# Substitutions in a minibinder against ribosomal protein L22

The target is 50S ribosomal protein L22 from Katanobacteria.

Target sequence: MNNEVVIKSKYMNAKVSMSKAIDIARFVRGMRVADALNFLHYNKRKASDIIFETLKSAIANASHNYKVESKDLFVQDVLLGPGHTRKWRRFAAKGRTNQLLRRTSNVTVILGVSSPKLEKKEATNE

Starting binder sequence: NSDEVDEAAVERVYKRIIKKLNEDDFDGAISMLMKFSDRYSYSNMVELYKKVKKEAEQNPDDVLLKNLLLAIKKLIEEKQQ

This is the structural model for those sequences.
Amino acid sequence: MNNEVVIKSKYMNAKVSMSKAIDIARFVRGMRVADALNFLHYNKRKASDIIFETLKSAIANASHNYKVESKDLFVQDVLLGPGHTRKWRRFAAKGRTNQLLRRTSNVTVILGVSSPKLEKKEATNE
Amino acid sequence: NSDEVDEAAVERVYKRIIKKLNEDDFDGAISMLMKFSDRYSYSNMVELYKKVKKEAEQNPDDVLLKNLLLAIKKLIEEKQQ
């Protein structure tokens, strides 16, 4: 049986800009999950909170679905894409409504397993 | 051209980064680090890493220093590409 192990989690339509999230994703990519959690915890940016929650979900998926402990996990990738554009209304004087646009981002955290004896990972899939 | 260490610049940014950490401003420390990395060579980043590592060894429970070391290491790895 050649089932591929995909350990990931996604946060849809997060209220963060992609530009602020890219720098955090850059630093976290490649870290062991324990280090990444600590890094994200102490970074005060909104994007850090979103990536933190997404990472926690991915770790839980790994433990629940594959019985892989967090000590054997690392952040293989953090992917960012445009999410849904939200409409935000602000009530102006005399009952008028002004429409504002709020951009969102989709955040995907992909975990790799760093144990020396493992099944094939999706990163080598061509 | 020189890949020489500007020791004065490394010392200045190190002190500023440590000050940001003491102010509980990790995001500010990272911003300073990124600006320094954009302007200075690999050798300067390695020297900065050594200074922060010595501080972290004296404060082994300081998570902010550990996280800073991880960030510096990532930036150094990027310069080698």

All structures here, and all judgments of stronger or weaker binding, are computed rather than measured.

## 1. Positions 27, 30 and 75

The binder receives threonine in place of Asp27, tyrosine in place of Ile30 and methionine in place of Leu75. Predicted binding verdict: worsened.

In the starting design, Asp27 in helix 2 forms a salt bridge with target Arg45. Nearby Ile30 lies against target Phe27 and Phe39, and Leu75 reaches the same Phe27 from helix 4. Tyrosine may crowd these rings, but the variant has no reliable pose to show it. The starting design remains the incumbent, the best so far.

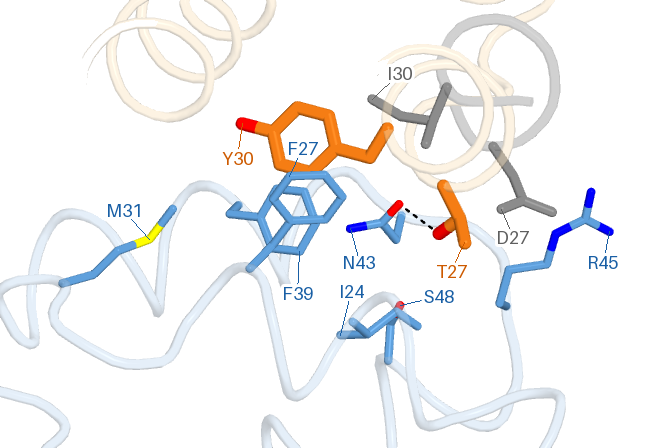
Threonine in place of Asp27 and tyrosine in place of Ile30, with old side chains gray, new ones orange and target residues, including Phe27, Phe39 and Arg45, blue. The close-ups each come from a single predicted structure, whose polar contacts are dashed; a bond that most other predictions lack is treated as absent in the text.

## 2. Positions 26, 63 and 70

The variant with leucine in place of Phe26, glutamine in place of Val63 and tyrosine in place of Leu70 is predicted to be a compromised binder.

Phe26, in helix 2, nestles against target Phe39, Tyr42 and Asn43. From helix 4, Val63 meets target Tyr42, and Leu70 covers target Met31 and Asp35. Reshaping these nonpolar side chains may spoil the fit, though the new contacts are uncertain.

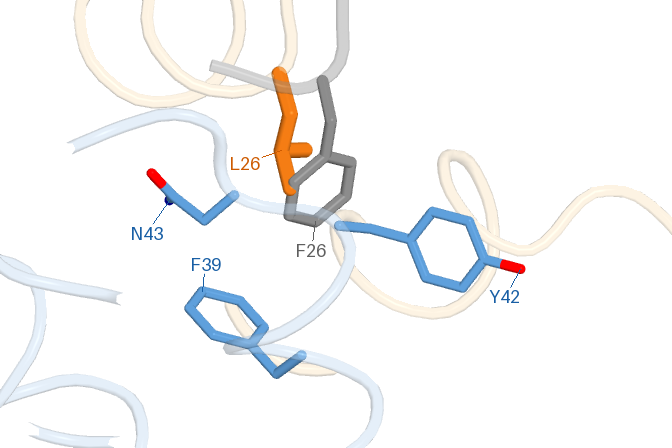
Leucine in place of Phe26, beside target Phe39, Tyr42 and Asn43.

## 3. Positions 34, 67 and 75

Asparagine in place of Met34, histidine in place of Asn67 and tyrosine in place of Leu75 together seem to hurt predicted binding.

Met34, in helix 2, rests on target Asp23 and Phe27. Asn67, in helix 4, touches target Asn38 and Phe39 and hydrogen-bonds to the former's backbone. The variant cannot be placed reliably, but a short, polar asparagine probably covers an aromatic ring less well than methionine.

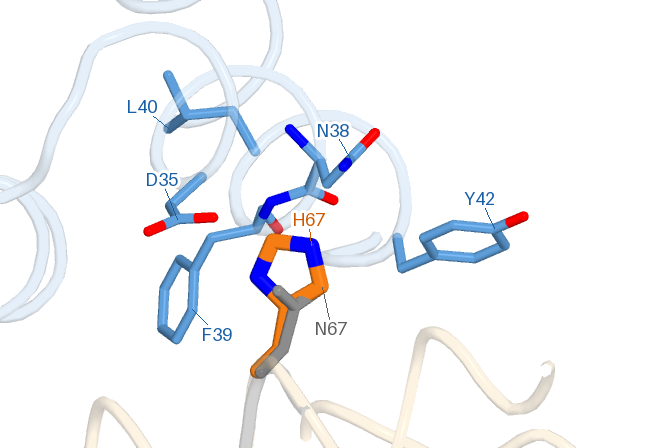
Histidine in place of Asn67, overlaid on the incumbent's pose near target Asn38, Phe39 and Tyr42.

## 4. Positions 37, 63 and 75

Relative to the incumbent, glutamate in place of Ser37, glutamate in place of Val63 and valine in place of Leu75 make a better predicted binder.

Ser37, in helix 2, has no stable partner, whereas the longer, negative Glu37 forms a salt bridge with target Arg26. Glu63 keeps the contact with target Tyr42 and adds a hydrogen bond to target Asn38. In exchange, Val75 only grazes target Arg26 and Phe27, and binder Asn67 loses its backbone hydrogen bond. The new polar contacts plausibly outweigh these losses. This variant becomes the incumbent, and all three substitutions carry forward.

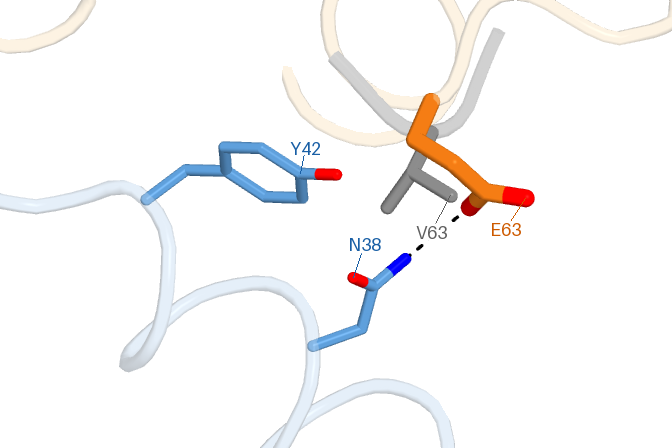
Glutamate in place of Val63, beside target Asn38 and Tyr42.

## 5. Positions 63, 67 and 75

Next come valine in place of Glu63, isoleucine in place of Asn67 and phenylalanine in place of Val75. The computed verdict is that binding worsens.

Valine cannot make Glu63's hydrogen bond to target Asn38, which may contribute. Without a dependable structure, it is unclear how isoleucine suits target Phe39, or whether phenylalanine finds room by target Phe27.

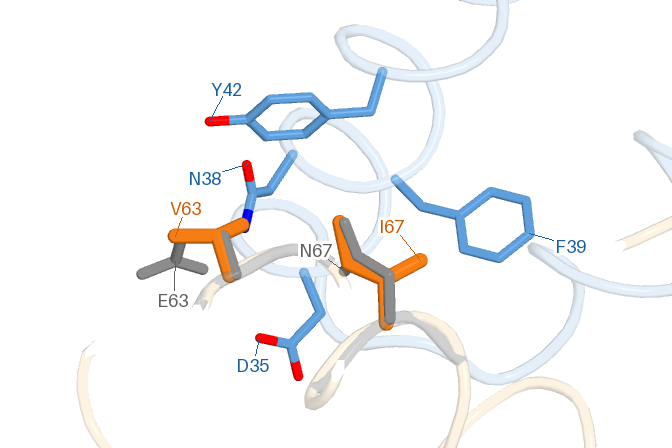
Isoleucine in place of Asn67 and valine in place of Glu63, overlaid on the incumbent's pose near target Asn38, Phe39 and Tyr42.

## 6. Positions 27, 74 and 78

With isoleucine in place of Asp27, leucine in place of Lys74 and tyrosine in place of Glu78, the modelled variant behaves as a weaker binder.

In the incumbent's helix 4, Lys74 lies along target Phe27 and hydrogen-bonds to the backbone of target Arg29, while Glu78 pairs with target Arg26. The variant sits differently. Ile27 meets target Ile24 and Arg45, Leu74 meets target Phe27, Met31 and Asp35, and Tyr78 hydrogen-bonds to target Asp35 and the Arg32 backbone.

The shift separates Glu37 from target Arg26, Phe26 from target Tyr42 and Met34 from target Asp23. It also brings Glu77 near the like charge of target Asp35. The new contacts apparently fail to repay these costs.

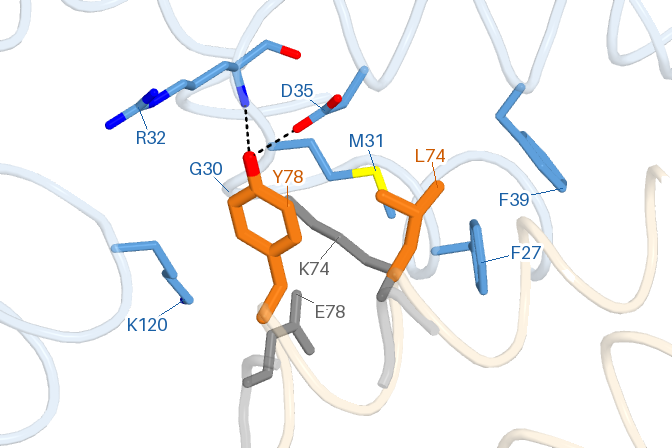
Tyrosine in place of Glu78 and leucine in place of Lys74, with the old binder overlaid on the new pose near target Phe27, Met31, Arg32 and Asp35.

## 7. Positions 24, 37 and 66

Leucine in place of Asp24, isoleucine in place of Glu37 and arginine in place of Lys66 appear to hurt predicted binding severely.

Asp24, in a loop, only brushes target Lys44, but Glu37 and Lys66 form salt bridges with target Arg26 and Asp35, respectively. Arginine preserves a charge and isoleucine removes one, so position 37 is a reasonable suspect, although no trustworthy pose confirms this.

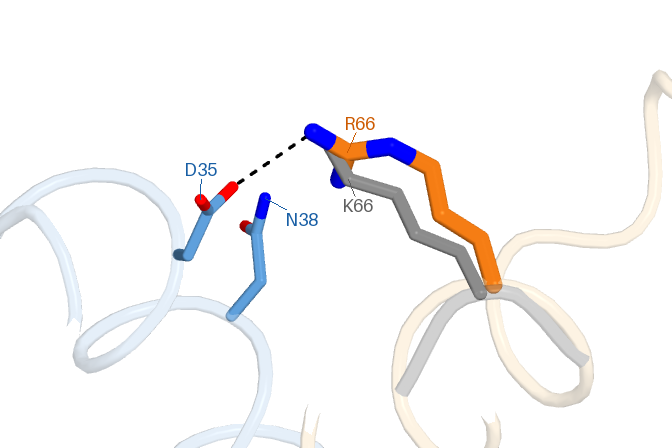
Arginine in place of Lys66, beside target Asp35 and Asn38.

## 8. Positions 26, 34 and 37

Compared with the incumbent, tyrosine in place of Phe26, arginine in place of Met34 and arginine in place of Glu37 give a far poorer predicted binder.

The charge reversal at 37 could turn attraction to target Arg26 into repulsion. The other substitutions add polar groups where the binder covers target Phe39 and Phe27. Both explanations rest on the old contacts, since the new arrangement is unresolved.

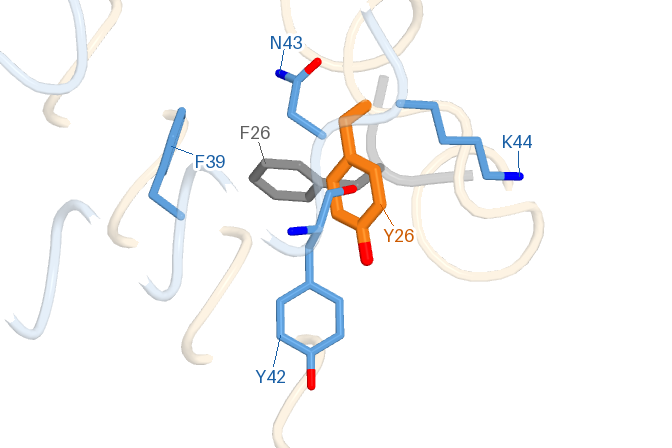
Tyrosine in place of Phe26, overlaid on the incumbent's pose near target Phe39, Tyr42 and Asn43.

## 9. Positions 30, 67 and 78

This variant has tyrosine in place of Ile30, glycine in place of Asn67 and asparagine in place of Glu78. Predicted binding verdict: much worse.

No convincing complex emerges. Glycine leaves no side chain against target Phe39 and tends to destabilize helices, asparagine cannot keep the salt bridge to target Arg26, and tyrosine may again crowd target Phe27.

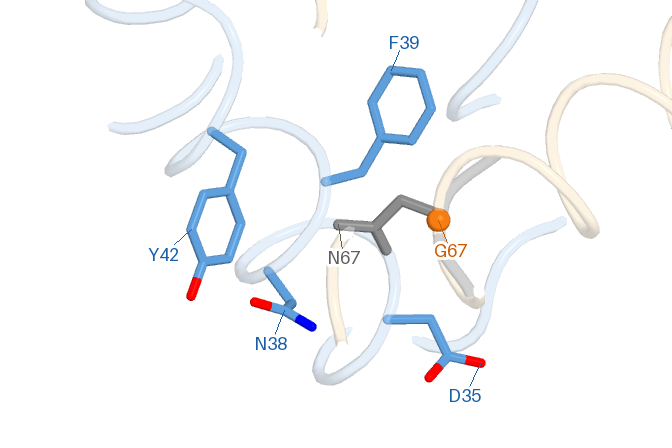
Glycine in place of Asn67, overlaid on the incumbent's pose near target Asn38 and Phe39.

## 10. Positions 26, 67 and 78

The variant carrying leucine in place of Phe26, leucine in place of Asn67 and glutamine in place of Glu78 is computed to be an impaired binder.

It gives up an aromatic ring against target Phe39 and Tyr42, and a negative charge beside target Arg26. Leucine at 67 is chemically compatible with target Phe39, but with simultaneous changes and an uncertain pose, its own effect cannot be read.

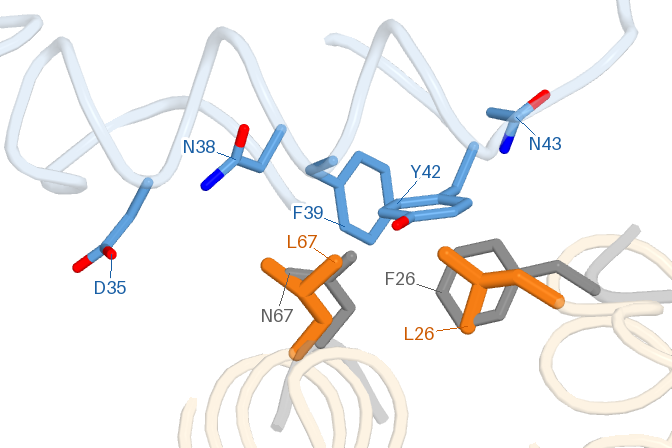
Leucine in place of both Asn67 and Phe26, beside target Asn38, Phe39 and Tyr42.

## 11. Positions 27, 64 and 66

Glutamate in place of Asp27, lysine in place of Leu64 and glutamate in place of Lys66 seem to weaken modelled binding.

Position 27 keeps its charge near target Arg45. Position 64, in helix 4, trades a nonpolar partner for target Tyr42 for a charged one, and Glu66 may repel target Asp35, which lysine attracts. The variant's own contacts remain undetermined.

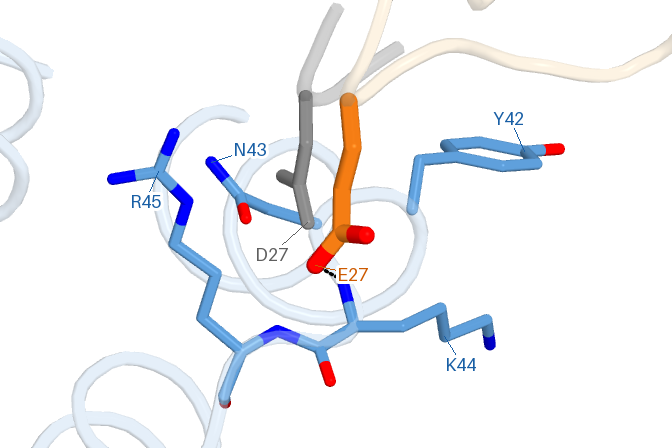
Glutamate in place of Asp27, beside target Asn43, Lys44 and Arg45.

## 12. Positions 27, 66 and 74

Against the incumbent, serine in place of Asp27, arginine in place of Lys66 and arginine in place of Lys74 make a poorer predicted binder.

Where Asp27 leans on target Asn43 and Arg45, serine hydrogen-bonds to target Asn43 and the Lys44 backbone. Both arginines preserve the lysines' contacts, and Asn67 gains a hydrogen bond to the backbone of target Phe39. However, Glu63 loses its hydrogen bond to target Asn38, and Glu78 its packing against target Arg26. These mixed changes do not clearly explain the decline.

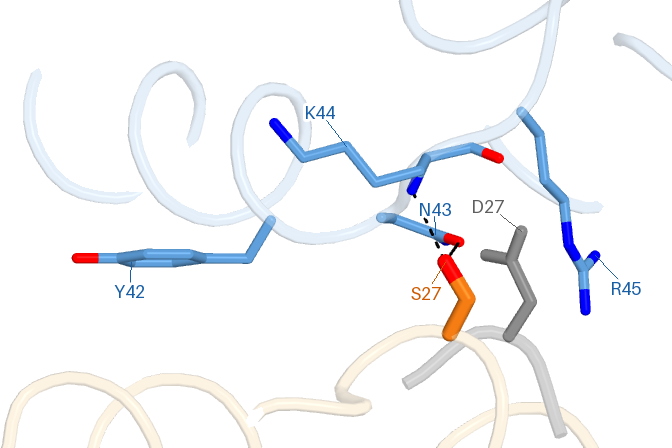
Serine in place of Asp27, beside target Asn43, Lys44 and Arg45.

## 13. Positions 27, 30 and 34

For asparagine in place of Asp27, leucine in place of Ile30 and histidine in place of Met34, the computed verdict is sharply worsened binding.

Ile30 and Met34 both press on target Phe27. Leucine branches differently from isoleucine, and histidine is more rigid and polar than methionine, so the fit around that ring may suffer. The modelled pose is too doubtful to settle this.

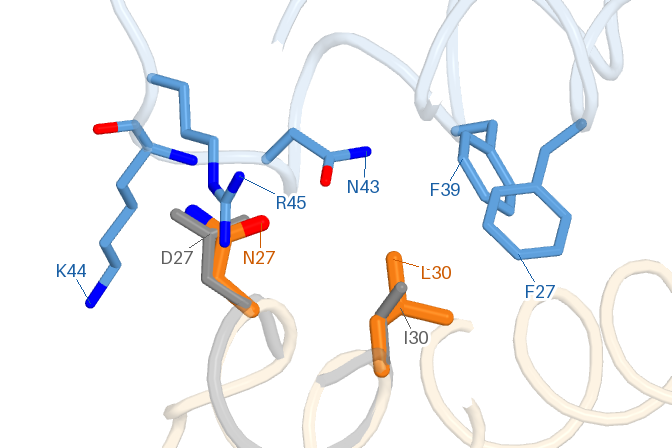
Asparagine in place of Asp27 and leucine in place of Ile30, beside target Phe27, Phe39 and Arg45.

## 14. Positions 26, 30 and 71

With histidine in place of Phe26, valine in place of Ile30 and glutamate in place of Ala71, the variant is predicted to be a badly compromised binder.

Ala71, in helix 4, sits directly against target Phe27, where glutamate would probably bury a charge in little space. Histidine and valine also offer the target's rings less nonpolar surface. No reliable structure distinguishes these possibilities.

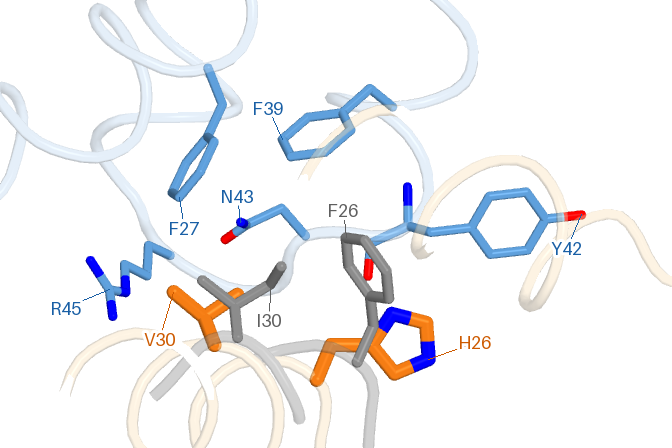
Histidine in place of Phe26 and valine in place of Ile30, overlaid on the incumbent's pose near target Phe27, Phe39 and Tyr42.

## 15. Positions 26, 67 and 78

Glutamate in place of Phe26, tyrosine in place of Asn67 and isoleucine in place of Glu78 look very harmful to predicted binding.

Judging from the incumbent alone, as the variant has no clear pose, the chemistry is mismatched twice: a charge faces target Phe39 and Tyr42, while a hydrocarbon faces target Arg26. Tyrosine may also be too bulky at 67.

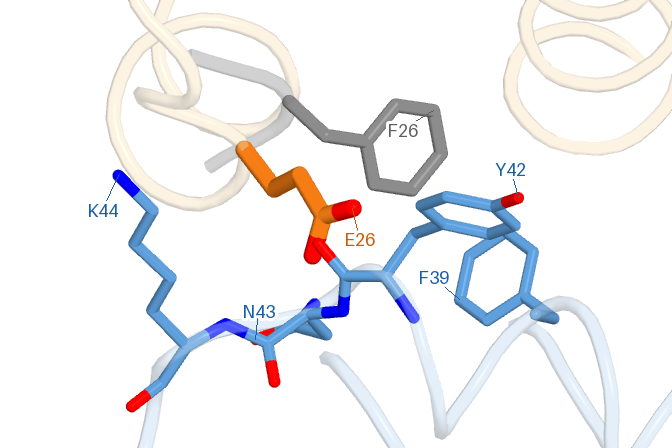
Glutamate in place of Phe26, overlaid on the incumbent's pose near target Phe39, Tyr42 and Asn43.

## 16. Positions 27, 67 and 74

Relative to the incumbent, serine in place of Asp27, lysine in place of Asn67 and glutamine in place of Lys74 are expected to make a much poorer binder.

Lys67 would put a charge against target Phe39, and the shorter Gln74 might not span target Phe27 to reach the Arg29 backbone. The variant's placement is too uncertain to check either idea.

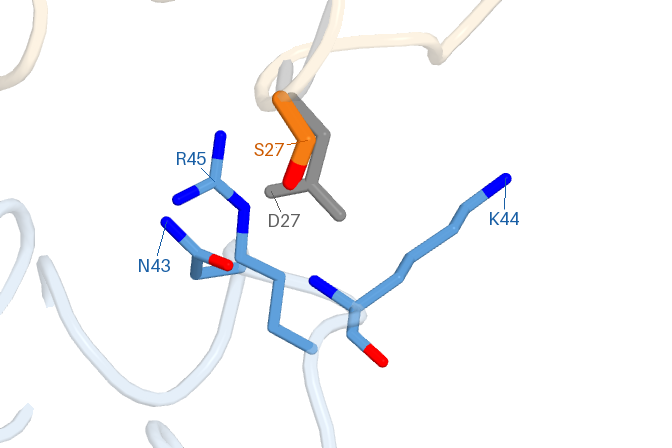
Serine in place of Asp27, overlaid on the incumbent's pose near target Asn43, Lys44 and Arg45.

## 17. Positions 26, 64 and 67

The binder takes leucine in place of Phe26, isoleucine in place of Leu64 and aspartate in place of Asn67. Predicted binding verdict: greatly worsened.

The original residues together cover target Phe39 and Tyr42. The new contacts are unknown, but altered packing and the cost of stripping water from aspartate could both contribute.

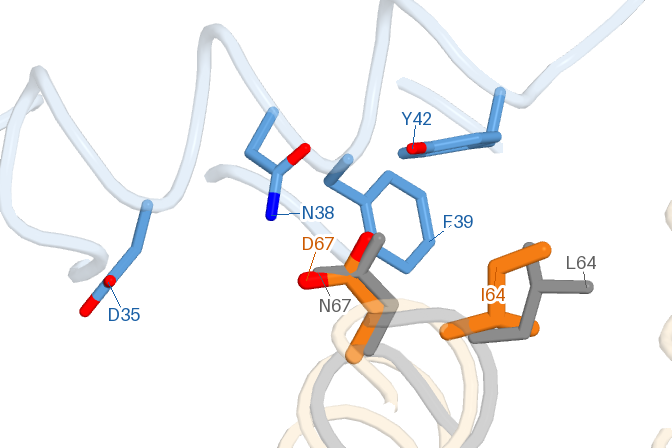
Aspartate in place of Asn67 and isoleucine in place of Leu64, overlaid on the incumbent's pose near target Asp35, Phe39 and Tyr42.

## 18. Positions 5, 27 and 67

The variant with leucine in place of Val5, serine in place of Asp27 and leucine in place of Asn67 is predicted to be a greatly improved binder.

Asn67 touches only target Phe39, whereas Leu67 fits against target Asp35, Asn38, Phe39 and Tyr42. Ser27 keeps contact with target Asn43 but not Arg45, and loop position 5 has no lasting target contact before or after. Glu63 shifts its packing from target Tyr42 to Asn38, approaching the like charge of target Asp35.

Fuller packing by leucine, which also favors helices, is a plausible source of the gain. Yet Leu67 appears in weaker variant 10, perhaps masked by the loss of Phe26 and Glu78, and Ser27 appears in variants 12 and 16. No substitution earns the credit alone, and all three pass into the new incumbent.

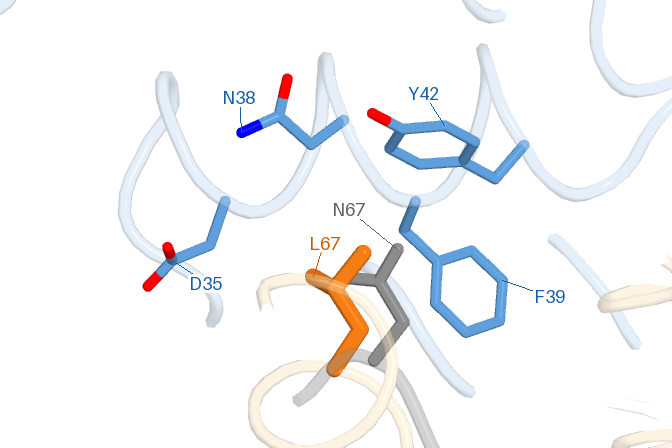
Leucine in place of Asn67, beside target Asp35, Asn38, Phe39 and Tyr42.

## The resulting design

Variant 18 is the best overall, with a confidently modelled interface and far better predicted binding than the start. It carries the new residues Leu5, Ser27, Glu37, Glu63, Leu67 and Val75.

Final binder sequence: NSDELDEAAVERVYKRIIKKLNEDDFSGAISMLMKFEDRYSYSNMVELYKKVKKEAEQNPDDELLKLLLLAIKKVIEEKQQ

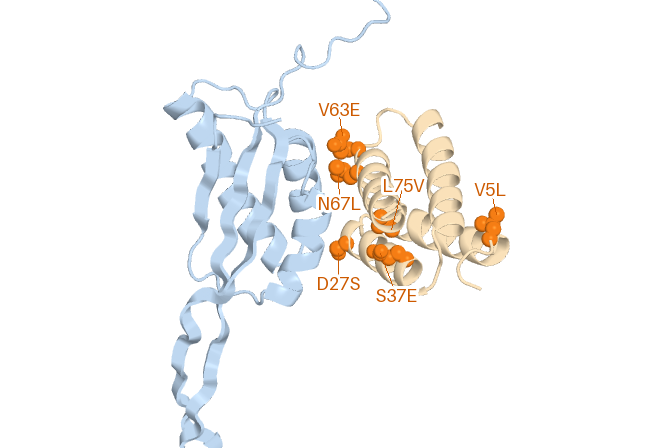
The whole final complex, with the target pale blue, the binder pale orange and side chains that differ from the start as orange spheres.

## What this target wants from a binder

The predictions favor a nonpolar face, built from helices 2 and 4, over the target's aromatic rings. Binder Phe26, Leu64 and Leu67 cover the patch formed by target Phe39 and Tyr42. Binder Ile30, Leu33, Met34, Val75 and the small Ala71 surround target Phe27, while Leu70 covers target Met31.

Around that core, they favor complementary polar groups: glutamates at 37 and 78 for target Arg26, lysine at 66 for target Asp35, lysine at 74 for the backbone of target Arg29, and glutamate at 63 for target Asn38. Position 27 can be a small, neutral serine, so a salt bridge to target Arg45 appears dispensable.

They disfavor variants that put charges into the core, strip the target's charged residues of their partners, or replace binder Phe26, Ile30 or Met34. At 67, only leucine appears in an improved variant, while glycine, isoleucine, ring-bearing and charged replacements appear only in poorer ones. Because every variant combines substitutions, these preferences are inferences from groups of changes.